# Fitting a nanobody to a STAS/SEC14 domain

A phenylalanine near the start of a helix offers its aromatic ring to any approaching binder, with a threonine beside it and a leucine one turn along. This patch belongs to our target, a STAS/SEC14 domain-containing protein from Hymenobacteraceae. Every structure and binding outcome here is predicted by computer, not measured.

Target: MIHTRTEYAITGYDELLQGVFLRFLRKGTSEEFREANQRLLQTMREYSTQRVNLDVLHLGLVSPEDQRWMANLIIPRLAELAPNNYLYIAVVVPESTFTRLAMKSIEDMSNGKGICDYCQFPNLVEAKQWLFLQPSGVLVK

Starting nanobody: DVQLVESGGGLVQPGGSLRLSCAASESIASIEFMAWYRQGPGEQRELVAVIDSKGKPDYADSVKGRFTISRDNAKNMVYLLMSNLRPEDTAVYYCNRVTFGPWGQGTQVTVSS

The two are predicted to dock like this:
Amino acid sequence: MIHTRTEYAITGYDELLQGVFLRFLRKGTSEEFREANQRLLQTMREYSTQRVNLDVLHLGLVSPEDQRWMANLIIPRLAELAPNNYLYIAVVVPESTFTRLAMKSIEDMSNGKGICDYCQFPNLVEAKQWLFLQPSGVLVK
Amino acid sequence: DVQLVESGGGLVQPGGSLRLSCAASESIASIEFMAWYRQGPGEQRELVAVIDSKGKPDYADSVKGRFTISRDNAKNMVYLLMSNLRPEDTAVYYCNRVTFGPWGQGTQVTVSS
């Protein structure tokens, strides 16, 4: 597993999953949220794959502006870097209704673009199981 | 599209209470999230409270223990009961089913001594 870790987030490539991941470790600022997502983009540039795992169990509030930024810029940029220009995004969500609303809003904005399948899961095991059923687009060497 | 109309705002003293109402033009029973947002003078709109279709609420830290969101699917109404109001609660309050527009006119809440 190849990753970058800060106090706020861990971002990397999971070789067994053949997917990129971003896991938030605590609540943070918009600047920290955006920096973490920029690192996810860089990871996708280095390890192009269709599989994305987002772990938002500890992510706090996401502003409407940052939700739009994710849906209109980050997710489309990830899709452009992915094989076949299509993503499978598995999100591990808390029971928090605020976080579920934010993730649903990003999903709804993204569904209109035809660039991803976005699914929410209560835990990492279920998220990874679902991702394993999806194409990775990674060429077998 | 569901039309949403906010009401129930007004002028209150610190420590007072208000109940805001959001009337929907169509059934809300199948709408997964209903939420209240607020926007103070010169500020960005912020999420205050949300309630899902199963009645599970969530609140901004600044209002926990003071505000209660509820929904009445039979009446197509969403409510925000605000207690122990503070001057920093002064804002225009909006209800919505998503985090982005369109937005209604909102209802003004002013907390002033």
């Amino acid at each position: 597993m190849i990753h970058t870790r800060t106090e706020y987030a861990i971002t990397g490539y999971d070789e067994l999953l053949q997917g990129v991941f971003l896991r938030f470790l605590r609540k943070g600022t918009s600047e920290e949220f955006r920096e973490a997502n920029q690192r996810l983009l860089q990871t996708m540039r280095e390890y192009s794959t269709q599989r994305v795992n987002l772990d938002v169990l500890h992510l706090g509030l996401v502003s409407p502006e940052d939700q739009r930024w994710m849906a209109n810029l980050i997710i489309p940029r990830l899709a452009e870097l992915a094989p076949n220009n299509y993503l499978y995004i598995a999100v591990v969500v808390p029971e928090s209704t605020f976080t579920r609303l934010a993730m649903k809003s990003i999903e709804d904005m993204s569904n209109g673009k035809g660039i991803c399948d976005y699914c929410q899961f209560p835990n990492l095991v279920e998220a990874k199981q679902w991702l394993f059923l999806q194409p990775s687009g990674v060429l077998v060497k | 599209d569901v039309q949403l109309v906010e009401s129930g705002g007004g002028l209150v003293q610190p420590g007072g209470s208000l109940r805001l109402s959001c009337a929907a033009s169509e059934s809300i029973a199948s709408i997964e999230f209903m939420a209240w947002y607020r926007q103070g003078p010169g500020e960005q709109r912020e999420l205050v409270a949300v309630i899902d279709s199963k009645g599970k609420p969530d609140y901004a830290d600044s209002v926990k223990g003071r505000f209660t969101i509820s929904r009445d699917n039979a009446k197509n109404m969403v409510y925000l009961l605000m207690s122990n109001l503070r001057p920093e609660d002064t804002a225009v309050y909006y209800c919505n089913r998503v985090t982005f527009g369109p937005w209604g006119q909102g209802t003004q809440v002013t907390v002033s001594s």

Numbering runs sequentially along each chain, without an antibody scheme. In the starting model, the nanobody's CDR2 loop lies along target Glu95 to Phe98, CDR1 meets target Arg100 and Lys104, and CDR3 reaches target Gln67 and Met109. Each step mutates the current lead, the best design so far.

## 1. What do P57M and D58I do?

Binder Pro57 grazes target Thr97. Binder Asp58 hydrogen-bonds to target Ser96 and the backbone of Thr97 and Phe98.

Prediction: The modelled interaction gets much weaker, and no reliable pose emerges. Isoleucine's side chain cannot hydrogen-bond, a plausible cause, though losing the rigid proline may also matter.

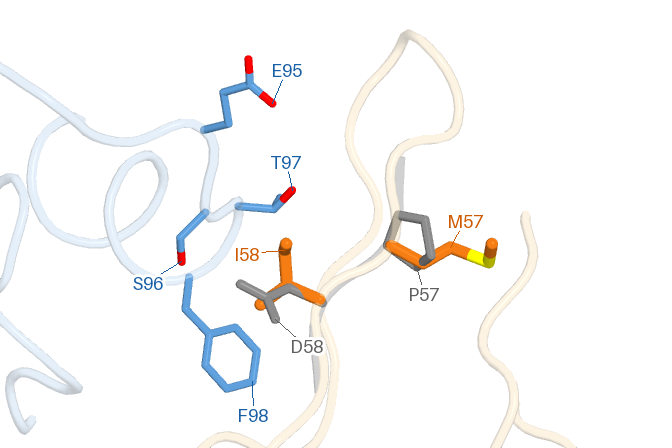
D58I and P57M overlaid on the earlier pose, with old side chains gray, new ones orange and target Glu95 to Phe98 blue. These views use one predicted model apiece and draw its polar contacts as dashes; the text follows the consensus of the predictions, so the two can differ.

## 2. How do K56I and P57H fare?

Binder Lys56 forms a salt bridge with target Glu95 but sits near the like-charged Arg100. Binder Pro57 brushes target Thr97.

Prediction: The pair is predicted to strengthen binding and joins the current lead. Ile56 rests against target Thr97, which His57 only skims, and binder Asp58 shifts its hydrogen bonds onto that threonine. Less charge repulsion and a snug nonpolar contact may explain the gain.

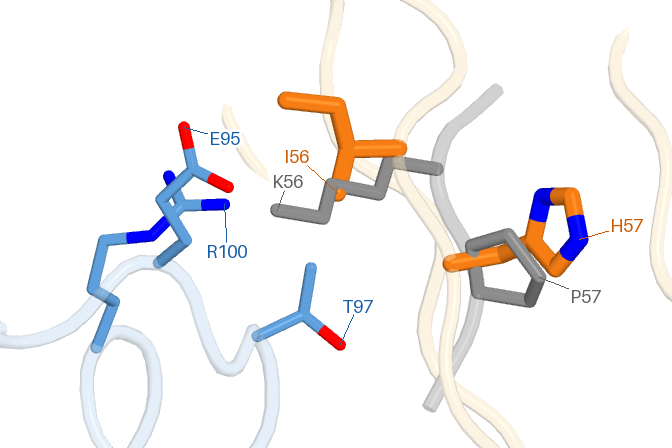
K56I and P57H beside target Glu95, Thr97 and Arg100.

## 3. What about A29S, V98G and T99Y?

Binder Ala29 makes no lasting contact, and binder Val98 grazes target Leu101 and Asp108. Binder Thr99 hydrogen-bonds to target Gln67 and Ser105 and leans on Leu101.

Prediction: The modelled interaction gets stronger, and all three mutations carry forward. Tyr99 spreads across target Pro64, Gln67, Leu101, Ala102 and Ser105, while Ser29 and Gly98 add little contact. The ring probably covers this surface better, perhaps helped by glycine's flexibility.

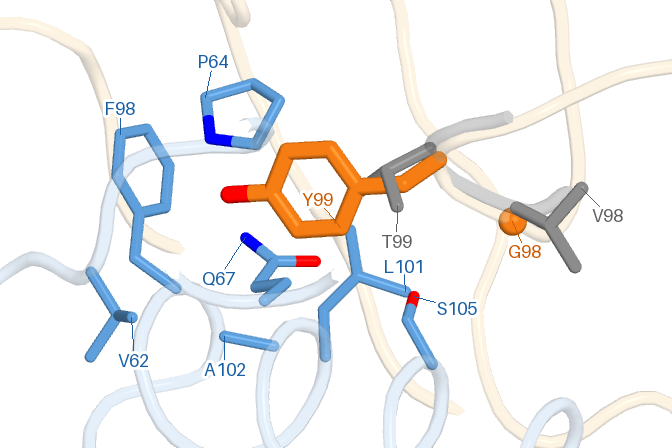
T99Y and V98G with target residues including Pro64, Gln67, Leu101 and Ser105.

## 4. What follows from E32Q and F33W?

Binder Glu32 lightly touches target Arg100 and Lys104. Binder Phe33 nestles among target Thr97, Arg100, Leu101 and Lys104.

Prediction: These mutations are predicted to be strongly deleterious, leaving no trustworthy pose. Tryptophan may be too bulky, and glutamine removes a negative charge near basic residues.

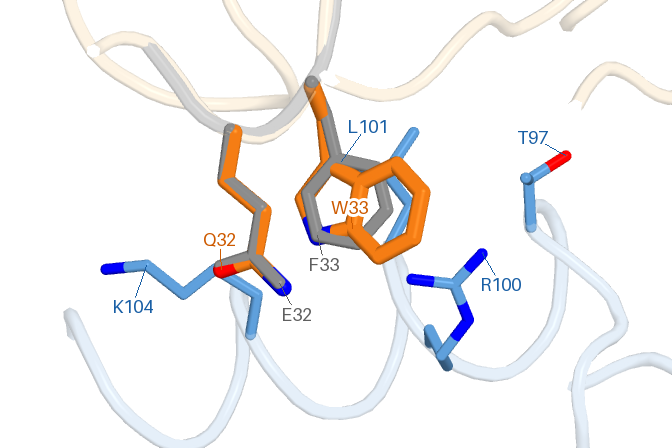
F33W and E32Q superimposed on the earlier pose, near target Thr97, Arg100, Leu101 and Lys104.

## 5. What happens with F33Y, D52T and Y99F?

Binder Phe33 contacts the target helix from Thr97 to Lys104, binder Asp52 pairs with target Arg100, and binder Tyr99 covers target Pro64 and its surroundings.

Prediction: Modelled binding weakens sharply, and the nanobody cannot be placed with confidence. Losing the salt bridge or burying a hydroxyl at position 33 could be responsible, but the effects cannot be separated.

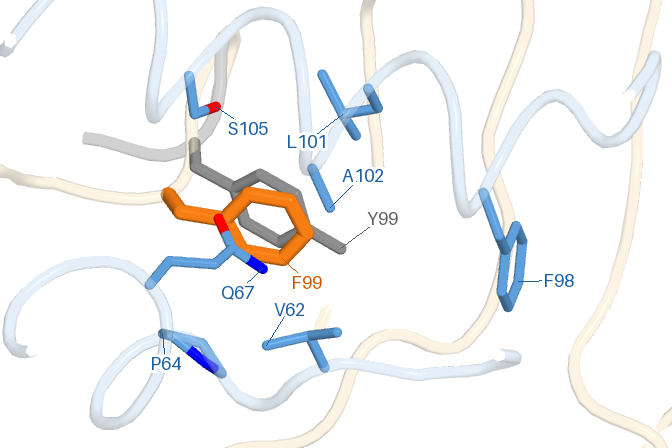
Y99F with target residues including Pro64, Gln67 and Leu101.

## 6. What do I56K and H57P change?

These restore the starting residues. Binder Ile56 lies against target Thr97, which binder His57 just reaches.

Prediction: The reversal is predicted to weaken binding, so the current lead stands. Lys56 regains its salt bridge with target Glu95 but again sits near Arg100, and the backbones of binder Val50 and Asp58 lose their hydrogen bonds to target Thr97. The salt bridge apparently does not cover those costs.

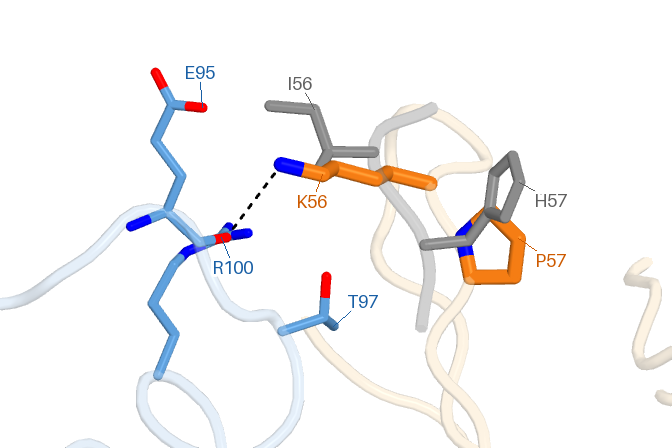
I56K and H57P beside target Glu95, Thr97 and Arg100.

## 7. How do R97H and G101S play out?

In CDR3, binder Arg97 grazes target Leu101, and binder Gly101 has no persistent partner on the target.

Prediction: The pair is predicted to be beneficial and enters the current lead. Neither new residue gains a contact, and binder Tyr99 keeps target Pro64 while losing Gln67, Leu101 and Ala102. The contacts do not explain this improvement.

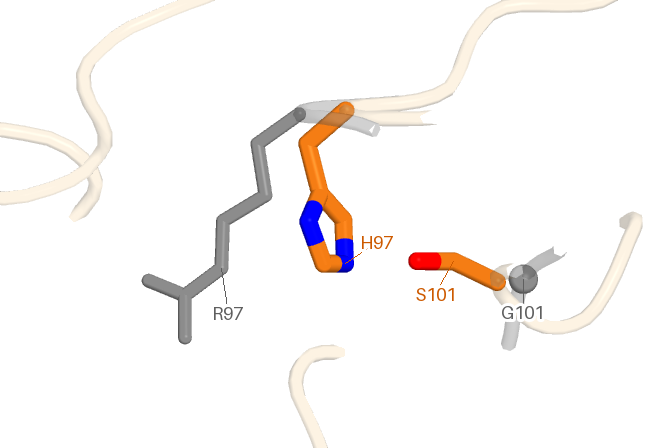
R97H and G101S, with no target residue near enough to draw.

## 8. What comes of A35F and D58E?

Binder Ala35 brushes target Leu101. Binder Asp58 hydrogen-bonds to target Thr97 and rests on Phe98.

Prediction: The modelled interaction gets far weaker, with no dependable pose. A ring may not fit in alanine's space, and glutamate may overshoot aspartate's hydrogen bonds.

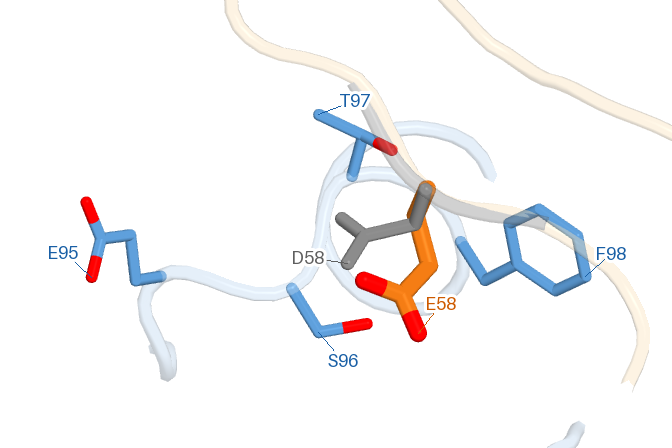
D58E overlaid on the earlier pose, beside target Glu95 to Phe98.

## 9. What about D52E, Y59S and Y99F?

Binder Asp52 contacts target Thr97 and Arg100, binder Tyr59 skims target Phe98, and binder Tyr99 sits on target Pro64.

Prediction: Together they are predicted to weaken binding greatly. Glu52 keeps the salt bridge, and Ser59 and Phe99 keep their predecessors' contacts. However, binder Ile56 loses its packing against target Thr97, and binder Asp58 loses backbone hydrogen bonds there. The longer acid or the missing Tyr59 ring may unsettle CDR2.

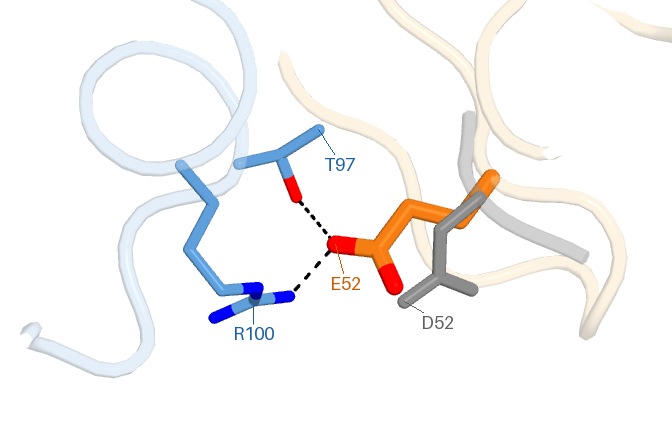
D52E with target Thr97 and Arg100.

## 10. What do F33A and V50K do?

Binder Phe33 and Val50 both press against target Thr97 and Leu101, and the valine also meets target Phe98.

Prediction: Computed binding is much weaker, and no convincing pose remains. Alanine probably leaves a gap, while lysine brings a charge into a greasy patch. Either could be enough.

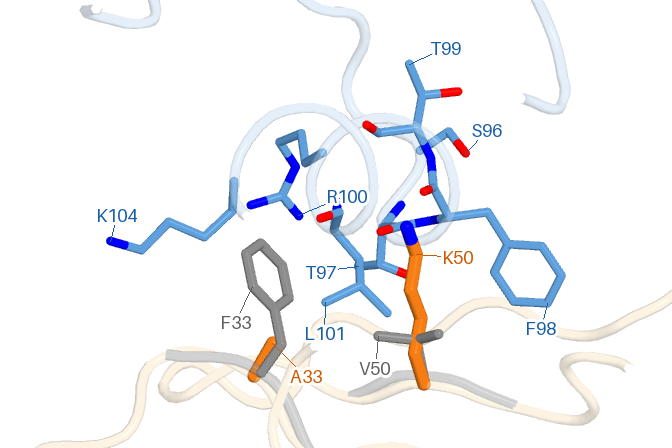
V50K and F33A placed on the earlier pose, with target residues including Thr97, Phe98 and Leu101.

## 11. How do F33W and F100N fare?

Binder Phe33 lies on the target helix around Leu101. Binder Phe100 covers target Pro64, Gln67, Arg68, Ser105 and Met109.

Prediction: This pair is predicted to be highly deleterious and yields no reliable pose. Tryptophan is again a suspect, as in step 4, but small, polar asparagine also seems a poor substitute for a broadly engaged ring.

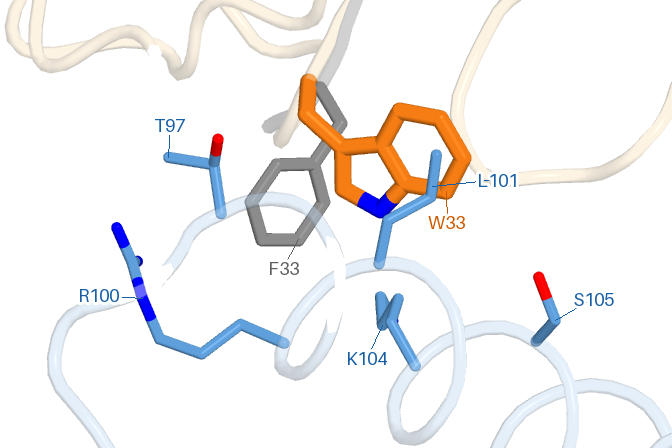
F33W overlaid on the earlier pose, near target Thr97, Arg100, Leu101, Lys104 and Ser105.

## 12. What follows from D52P and D58E?

Binder Asp52 forms a salt bridge with target Arg100, while binder Asp58 hydrogen-bonds to target Thr97.

Prediction: The modelled interaction weakens greatly. Pro52 touches target Thr97 but cannot pair with Arg100. Glu58 bonds to target Ser96 and the backbone of Thr97 and Phe98, much like the starting aspartate. The lost charge pair and the rearranged bonds may both contribute.

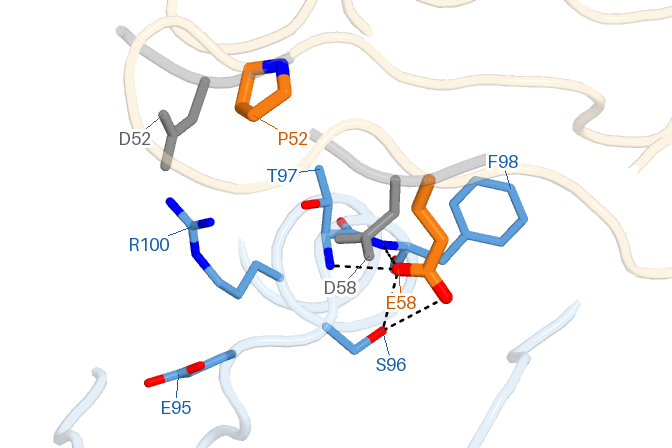
D58E and D52P with target Glu95 to Phe98 and Arg100.

## 13. What happens with I56L and F100M?

Binder Ile56 rests on target Thr97, and binder Phe100 spans the patch around target Gln67 and Met109.

Prediction: A large loss of binding is predicted. Leu56 only grazes target Thr97 and Arg100, and Met100 finds no stable contact. Both replacements are hydrophobic, which suggests that shape matters as well.

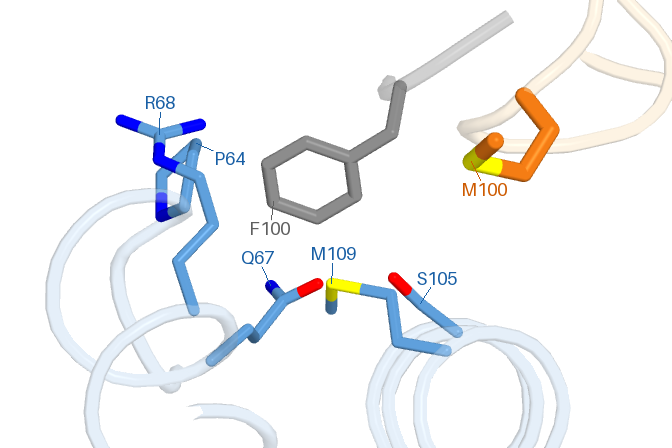
F100M with target Pro64, Gln67, Arg68, Ser105 and Met109.

## 14. What do D52S and Y59Q change?

Binder Asp52 touches target Thr97 and pairs with Arg100. Binder Tyr59 brushes target Phe98.

Prediction: Modelled binding gets far weaker. Ser52 holds no contact, Gln59 still skims target Phe98, and the pose shifts, with binder Asp58 losing its hydrogen bonds to target Thr97. The original aspartate, the tyrosine or both probably help position CDR2.

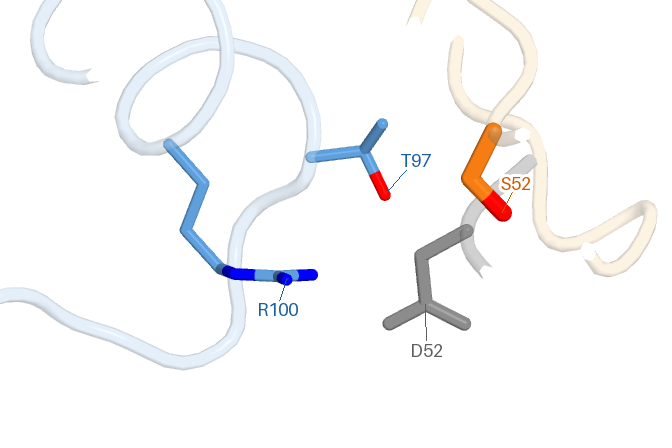
D52S beside target Thr97 and Arg100.

## 15. How do G98N and Y99F play out?

Binder Gly98 just reaches target Leu101, and binder Tyr99 leans on target Pro64.

Prediction: The pair is predicted to be roughly neutral, and the current lead stays. Asn98 grazes target Leu101 and Ser105, while Phe99 still rests on target Pro64. The tyrosine hydroxyl looks dispensable, which points toward the other mutations in steps 5 and 9.

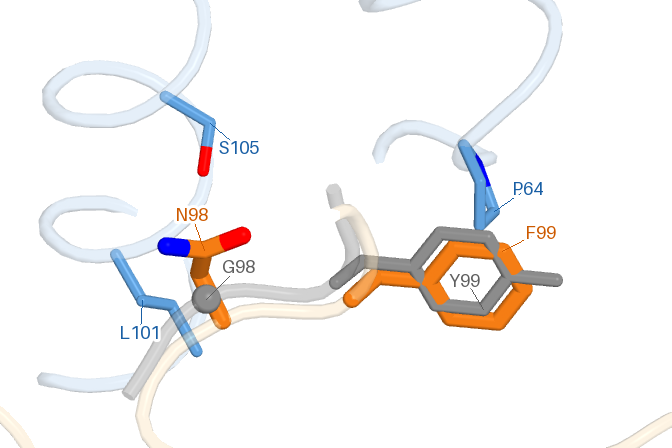
Y99F and G98N with target Pro64, Leu101 and Ser105.

## 16. What comes of V50T, I56E and D58S?

Binder Val50, Ile56 and Asp58 all contact target Thr97, with the valine and aspartate also meeting target Phe98.

Prediction: The trio is predicted to weaken binding severely, and the model settles on no credible pose. Making two nonpolar side chains polar while shortening the aspartate likely undermines both packing and hydrogen bonding.

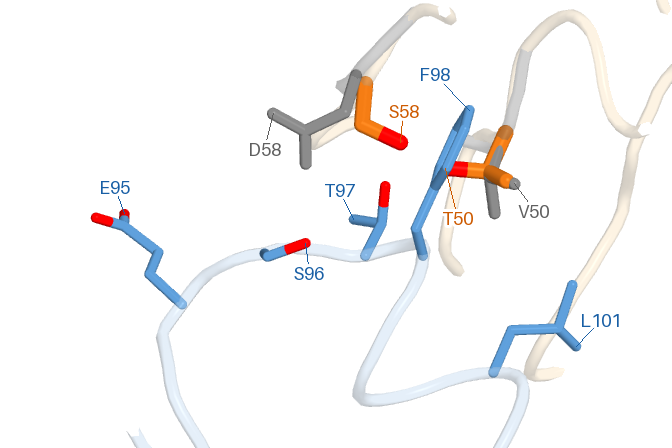
D58S and V50T superimposed on the earlier pose, near target Glu95 to Phe98 and Leu101.

## 17. What about G98V and Y99T?

Both return to starting residues. Binder Gly98 skims target Leu101, and binder Tyr99 contacts target Pro64.

Prediction: The modelled interaction gets much weaker. Val98 meets target Ser105, but Thr99 has no lasting contact, and binder Asp58 loses hydrogen bonds to target Thr97. This suggests that the CDR3 pair mattered in step 3, without separating its members.

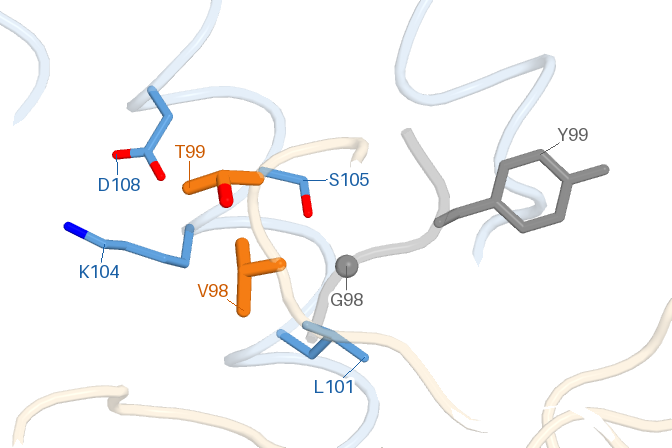
Y99T and G98V, with the old binder overlaid on the new pose, near target Leu101, Lys104, Ser105 and Asp108.

## The resulting design

The best design is the one from step 7, carrying A29S, K56I, P57H, R97H, V98G, T99Y and G101S. It is predicted to bind far better than the start, with a confidently modelled interface.

Final nanobody: DVQLVESGGGLVQPGGSLRLSCAASESISSIEFMAWYRQGPGEQRELVAVIDSKGIHDYADSVKGRFTISRDNAKNMVYLLMSNLRPEDTAVYYCNHGYFSPWGQGTQVTVSS

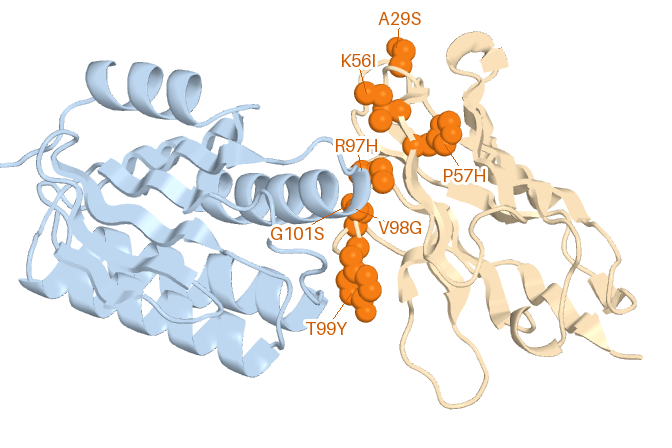
The final complex, with the target pale blue, the binder pale orange and side chains that differ from the start as orange spheres.

## What this target wants from a binder

The predictions favor nonpolar cover over target Thr97, Phe98 and Leu101, supplied by binder Phe33, Leu47, Val50, Ile56 and Ala60. They also favor aspartate at binder position 58, hydrogen-bonded to target Thr97, and acids facing target Arg100, here binder Glu32 and Asp52.

In CDR3, the models prefer aromatic rings: tyrosine or phenylalanine at position 99 against target Pro64, and phenylalanine at 100 across target Gln67, Arg68 and Met109. Binder His97 and Ser101 are favored as a pair, for reasons the contacts leave open.

Because mutations always come in groups, the cautions for individual positions are inferences. The predictions argue against resizing binder Phe33, putting polar or charged side chains at 50 or 56, giving up the rings at 59, 99 or 100, and replacing Asp52 or Asp58, even with glutamate.